# A nanobody against Clostridium flavodoxin

A proline in one helix of Clostridium flavodoxin, a small electron carrier, sat at the middle of this site, between a loop rich in charged residues and a run of polar helical side chains.

Target sequence: MKKVSIIYWSLGGNIEVLANVIADSAKEHGAEVILKHVADADVEDVRNADAVAFGSPAKDSTKIEQREMHPFIENLSELKFENKECILFATYGWIENTFMDIWKKEMKSYGFNIIGDLAVKESPTKAQIEHAKELGKMLAQ

Starting nanobody: QLQLVESGGGLVQAGGSMRLSCAASRNIIYLVMGWHRQAPGKQRELVAKISSRYIRYADSVKGRFTISRDNTKNTVYLQMNSLKVEDTAVYYCAAYEAGILEYYWGQGTQVTVSS

The predicted pose of the binder on its target:
Amino acid sequence: MKKVSIIYWSLGGNIEVLANVIADSAKEHGAEVILKHVADADVEDVRNADAVAFGSPAKDSTKIEQREMHPFIENLSELKFENKECILFATYGWIENTFMDIWKKEMKSYGFNIIGDLAVKESPTKAQIEHAKELGKMLAQ
Amino acid sequence: QLQLVESGGGLVQAGGSMRLSCAASRNIIYLVMGWHRQAPGKQRELVAKISSRYIRYADSVKGRFTISRDNTKNTVYLQMNSLKVEDTAVYYCAAYEAGILEYYWGQGTQVTVSS
């Protein structure tokens, strides 16, 4: 059974909505899923997973959430992952979606294999919810 | 841009103590700040780093060195106790900023531990 960890930061509801859609889809496709707010996560949740998903709102055009999520992400830099499958999901507001490309580059430098991503302006559309379900399926397979 | 200026290095006898400082030219609250060192003929290595949530040390310095920061002064410190000859190196202050994926480096300060 594939182990999937989904770790996110949420202030509003939209990141949590996306996280639950991805988690439910991964479970439907046979994964053992851990779903945690980043404040409750630790490095072992990432190390012990076969695939991971990280979710964060954008702080600005270049950065993800800075108080809890980015410190967690940077703390993974020392572990030198070996091509671990990873998806990234995010929400943003009145800014450009430059932060996702930057975030992907950071994760690749830590040894993650980015197999998909989704950045949603404010609230997800129906098409974006279907995309989130596909990401969950990818994590499970 | 970010400028980092180290101070506090010098000569110290084995068993002694020394405190390094690194003054940053702007706010450090969301940066990952750290100290690296490079001994003659060796690669630069992490000594310690500090973020808003985490502190990490190299195994070789755990229990002897303490990293700390003062966000009101934009300054990071390295307290080095029980110094050994093998701690002799140039010590560099470093900062990592998430959105840029770049490390900023100081010019370095020499620490020499004599037996």

Every structure and effect described here came from computational prediction, and none was measured. Numbering runs sequentially along each chain, not by an antibody scheme. Each mutant was built on the best binder so far, the parent sequence.

## The charged loop and its neighbours

Y30E replaced a CDR1 tyrosine that lay against target Q66 and R67. Considered beside the starting design, it improved predicted binding. The glutamate still touched Q66 and formed salt bridges with target K59 and R67, suggesting that this basic patch suited an acid. Y30E was carried forward.

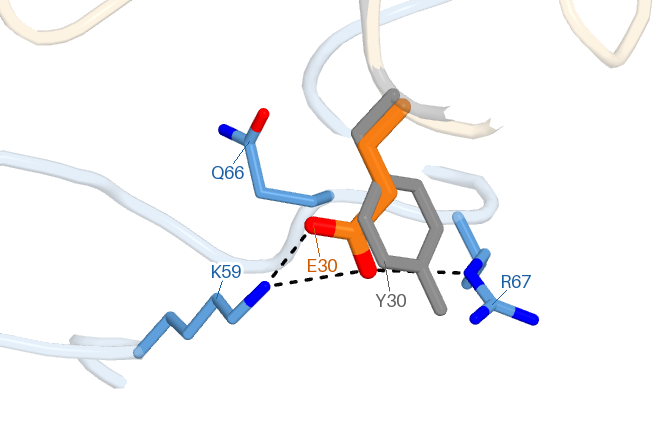
Y30E beside target K59, Q66 and R67, with the old side chain gray, the new one orange and target residues blue. Throughout, dashed lines are the polar contacts of just the one model drawn; the description keeps to bonds found in a majority of the models.

E30D + A98Y shortened the acid bridging target K59 and R67 and enlarged a CDR3 alanine resting on target H70. Here predicted binding fell sharply. No reliable pose emerged. A rigid ring may have crowded the space by H70, although the mutations were not separated.

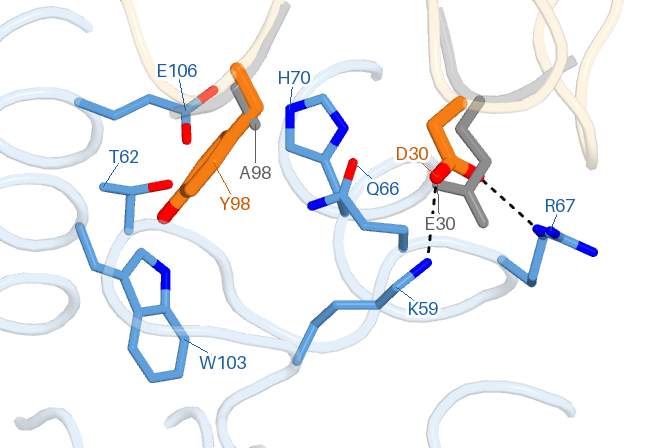
E30D + A98Y with target K59, R67, H70 and E106.

S52D + Y103F changed a CDR2 serine hydrogen bonded to the backbone of target R67 and a CDR3 tyrosine that grazed target E74. The main point was a greatly weakened interaction in the model. Binder D52 gained a salt bridge to R67 while binder E30 lost its own, and F103 made no lasting contact. Binder R53 also lost its bond to the target E68 backbone, and binder K49 its packing against target E78. The acids may have competed for one arginine.

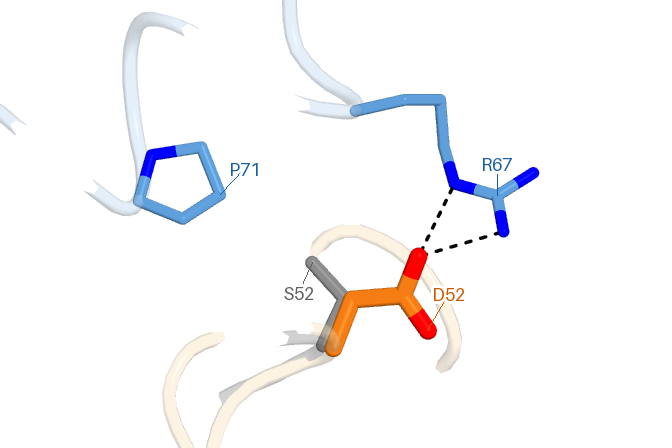
S52D with target R67 and P71.

## CDR2 by the proline, CDR3 by the loop

R53L + G99N removed a CDR2 arginine that bonded to the backbone of target V38 and E68 and leaned on E68 and P71. It also replaced a CDR3 glycine skimming target T62, K63 and I102. The check on predicted affinity read far down, and the binder could not be placed confidently. Leucine's side chain cannot donate hydrogen bonds, but losing the flexible glycine could also have mattered.

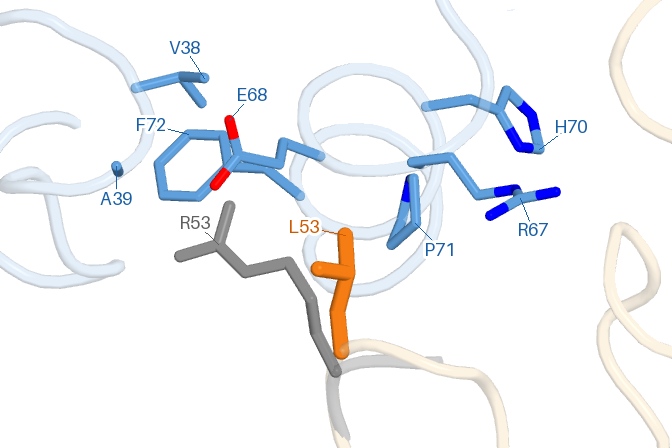
R53L overlaid on the parent pose, near target V38, E68 and P71.

E97D + G99N shortened the CDR3 glutamate paired with target K63 and again replaced the glycine near target T62, K63 and I102. This yielded a binder expected to grip far less firmly than the parent sequence. Its pose was uncertain, leaving shorter reach and loop strain as possible causes.

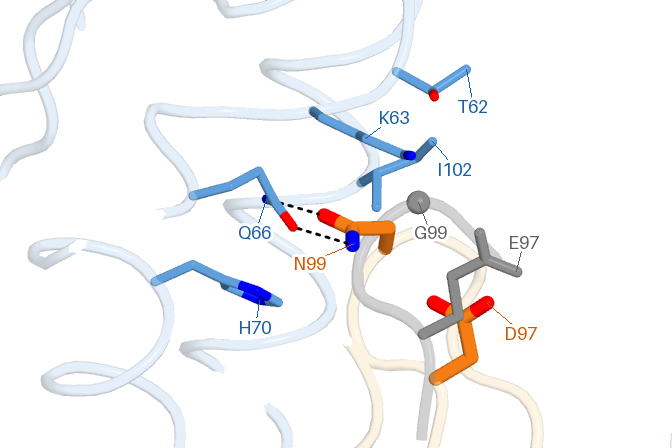
E97D + G99N with target T62, K63 and I102.

R53Y changed only the arginine that held the backbone of target V38 and E68. Once it was introduced, modelled binding became much looser, with no dependable pose. Tyrosine offered a surface for packing but probably could not reproduce arginine's charge and spread of hydrogen bond donors.

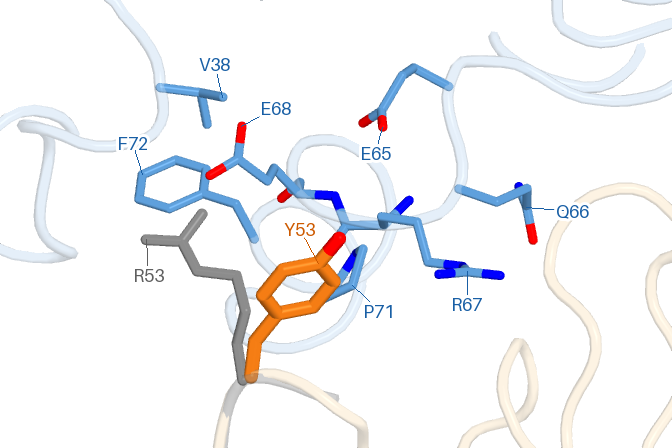
R53Y overlaid on the parent pose, near target V38, E68 and P71.

S51H + R53E enlarged a CDR2 serine that brushed target P71 and reversed the charge of that same backbone-binding arginine. Considered together, they worsened predicted binding severely, and the complex was unresolved. Glutamate would lack the donors and might repel target E68, though the histidine's share was unknown.

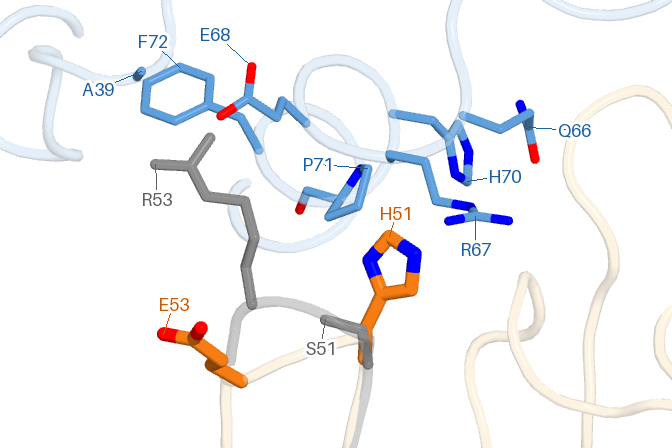
S51H + R53E overlaid on the parent pose, near target E68, H70 and P71.

## The helical face

A98G removed the CDR3 methyl group resting on target H70. Here computed binding held about steady. Glycine made only glancing contact with target K63, Q66 and H70, so the methyl apparently contributed little. The parent sequence kept alanine.

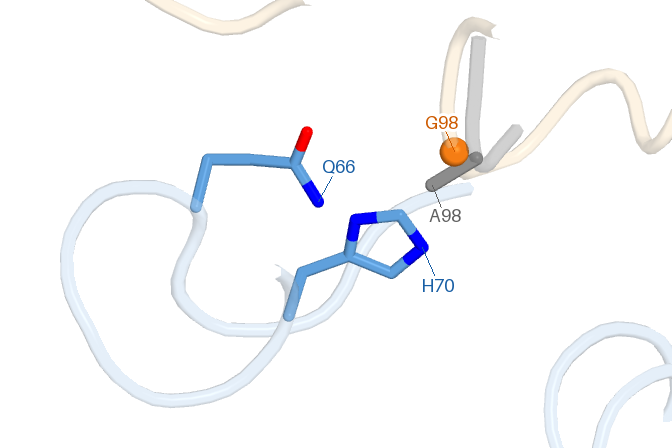
A98G with target Q66 and H70.

Y54S took away a CDR2 ring that lay across target P71, F72 and N75. What stood out was a much weaker predicted interaction. No trustworthy pose remained, probably because serine was too small to cover the nonpolar proline and phenylalanine surface.

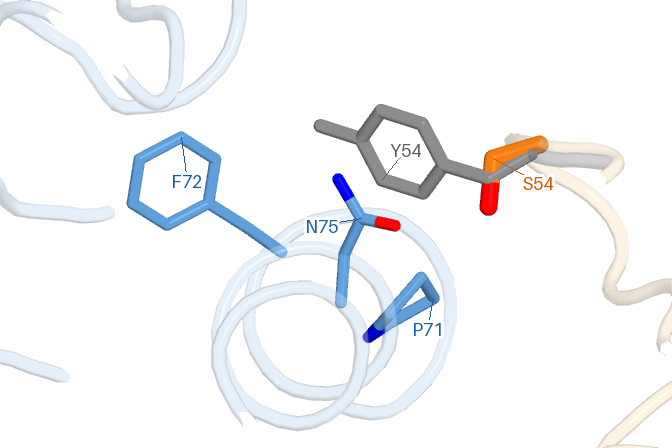
Y54S overlaid on the parent pose, near target P71, F72 and N75.

L101K put a charge where a CDR3 leucine nestled against target I102, K105 and E106. Predicted affinity was flagged as steeply down, and the placement was unreliable. Lysine likely gave up hydrophobic packing on I102 while bringing like charge close to K105.

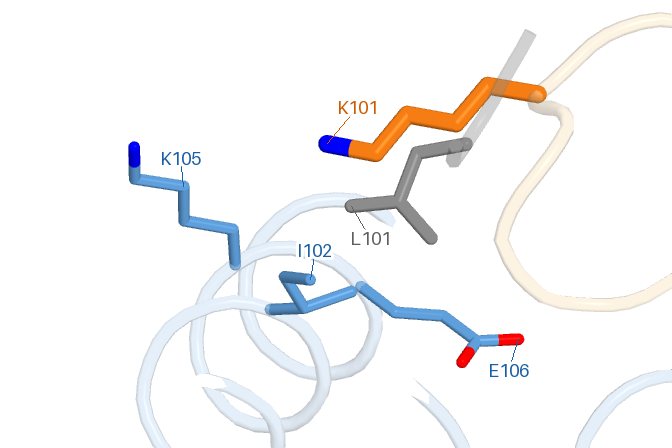
L101K with target I102, K105 and E106.

## Polar contacts across loop and helices

E30D + R56N shortened the acid paired with target K59 and R67 and replaced a CDR2 arginine that bonded to target N75 and lay against E78. The pair yielded a binder predicted to grip more firmly than the parent sequence. Binder D30 preserved the salt bridges, while N56 kept a hydrogen bond to N75 but not the one to its backbone. These contacts did not explain the gain. Both mutations were carried forward, and the tolerance of D30 pointed to A98Y as the likelier problem earlier.

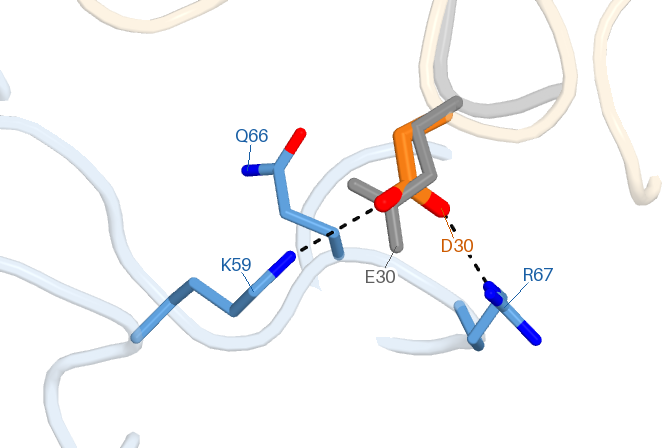
E30D with target K59, Q66 and R67.

S52T + A98Q added a methyl to the serine bonded to the target R67 backbone and lengthened the alanine on target H70. With these introduced, the model showed tighter binding. Binder T52 retained the backbone bond. Q98 hydrogen bonded to target Q66, E106 and the I64 backbone while fitting against H70 and E106. This flexible polar link between loop and helix plausibly supplied the gain, though it was never tested alone. Both mutations joined the parent sequence.

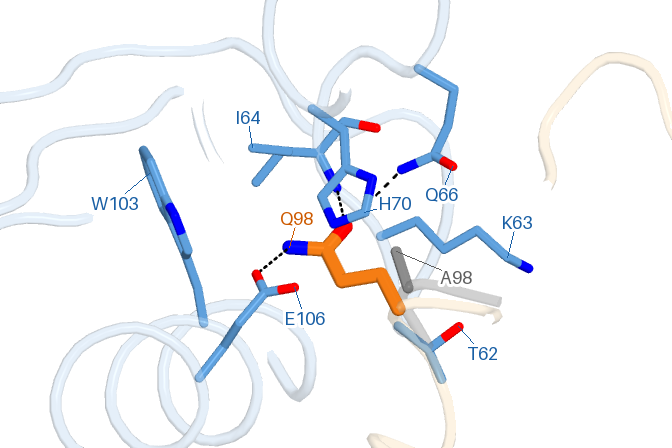
A98Q with target I64, Q66, H70 and E106.

## The central helix and the loop edge

S51P placed proline at the CDR2 serine that lightly touched target P71. Considered against the parent sequence, it made predicted binding far worse and gave no convincing pose. Because the original contact was so slight, altered CDR2 backbone geometry seemed the likelier cause.

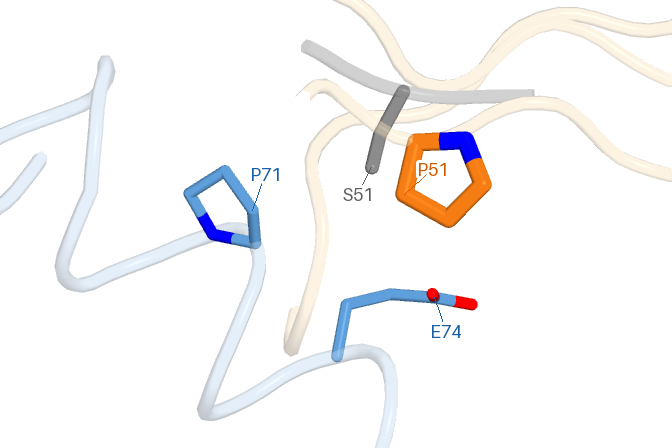
S51P overlaid on the parent pose, near target P71 and E74.

N56R + Y96E restored arginine where asparagine touched target N75 and E78, and replaced a CDR3 tyrosine that covered target H70 and E74 and bonded to E106. Here expected binding dropped greatly, and the pose was uncertain. Earlier parents had accommodated R56, so suspicion fell on Y96E, which traded a ring for an acid between target glutamates.

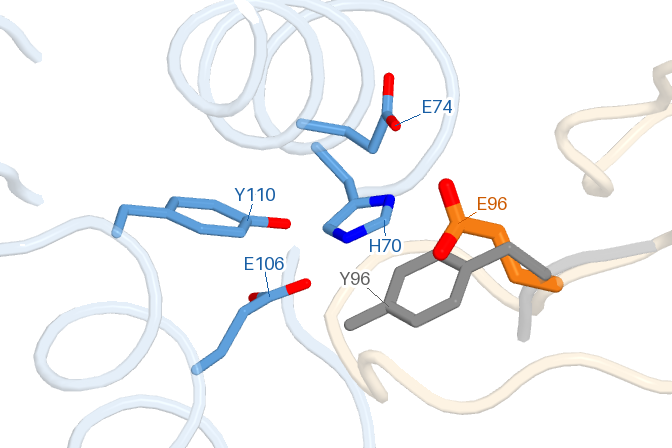
Y96E overlaid on the parent pose, near target H70, E74 and E106.

T52I + G99R replaced the threonine bonded to the target R67 backbone and the glycine beside target T62, K63 and I102. The result to note was a far weaker modelled interaction, without a credible pose. Loss of the hydroxyl, a bulky cation near K63, or both could have been responsible.

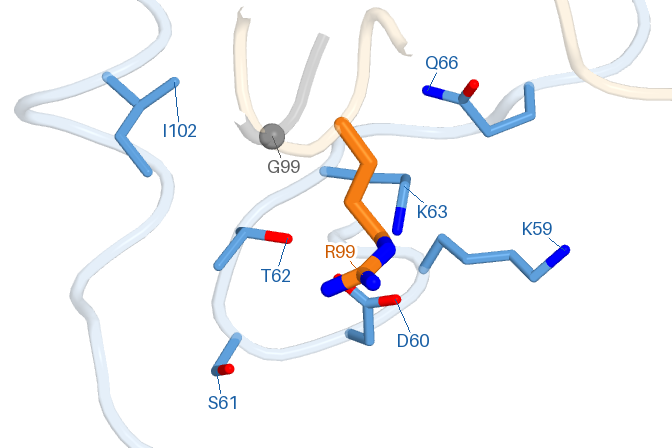
G99R overlaid on the parent pose, near target T62, K63 and I102.

## The whole interface

The best design carried Y30D + S52T + R56N + A98Q. It ranked far above the start in predicted binding and had a confidently modelled interface.

Final sequence: QLQLVESGGGLVQAGGSMRLSCAASRNIIDLVMGWHRQAPGKQRELVAKISTRYINYADSVKGRFTISRDNTKNTVYLQMNSLKVEDTAVYYCAAYEQGILEYYWGQGTQVTVSS

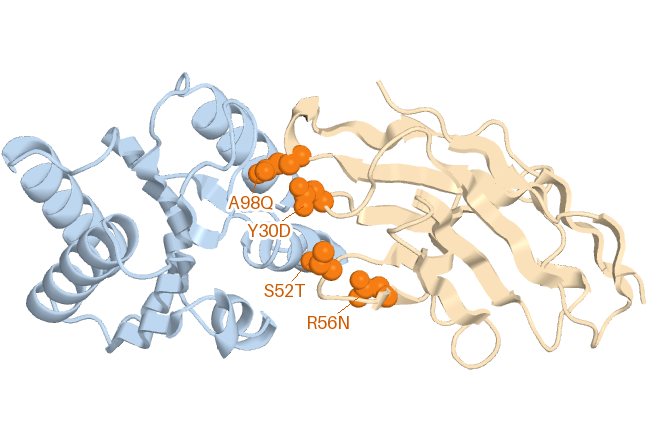
The final complex, with the target pale blue, the binder pale orange and side chains differing from the start as orange spheres.

Along the target's loop, the predictions favored an acid at binder position 30 facing K59 and R67, and a small hydroxyl residue at 52 for the R67 backbone. The best design also paired binder E97 with target K63 and used Q98 to reach target I64, Q66 and E106.

On the helical side, they favored binder R53 for backbone hydrogen bonds, an aromatic Y54 over target P71 and F72, Y96 against target H70, and a hydrophobic L101 on target I102. Binder N56 bonded to target N75, and binder K49, never varied, bridged to target E74 and E78.

The predictions argued against replacing binder R53, shrinking Y54, putting lysine at 101 or placing proline at 51. Less certainly, because the evidence came from paired mutations, they disfavored acids at 52 or 96, a ring at 98, and larger residues in place of G99.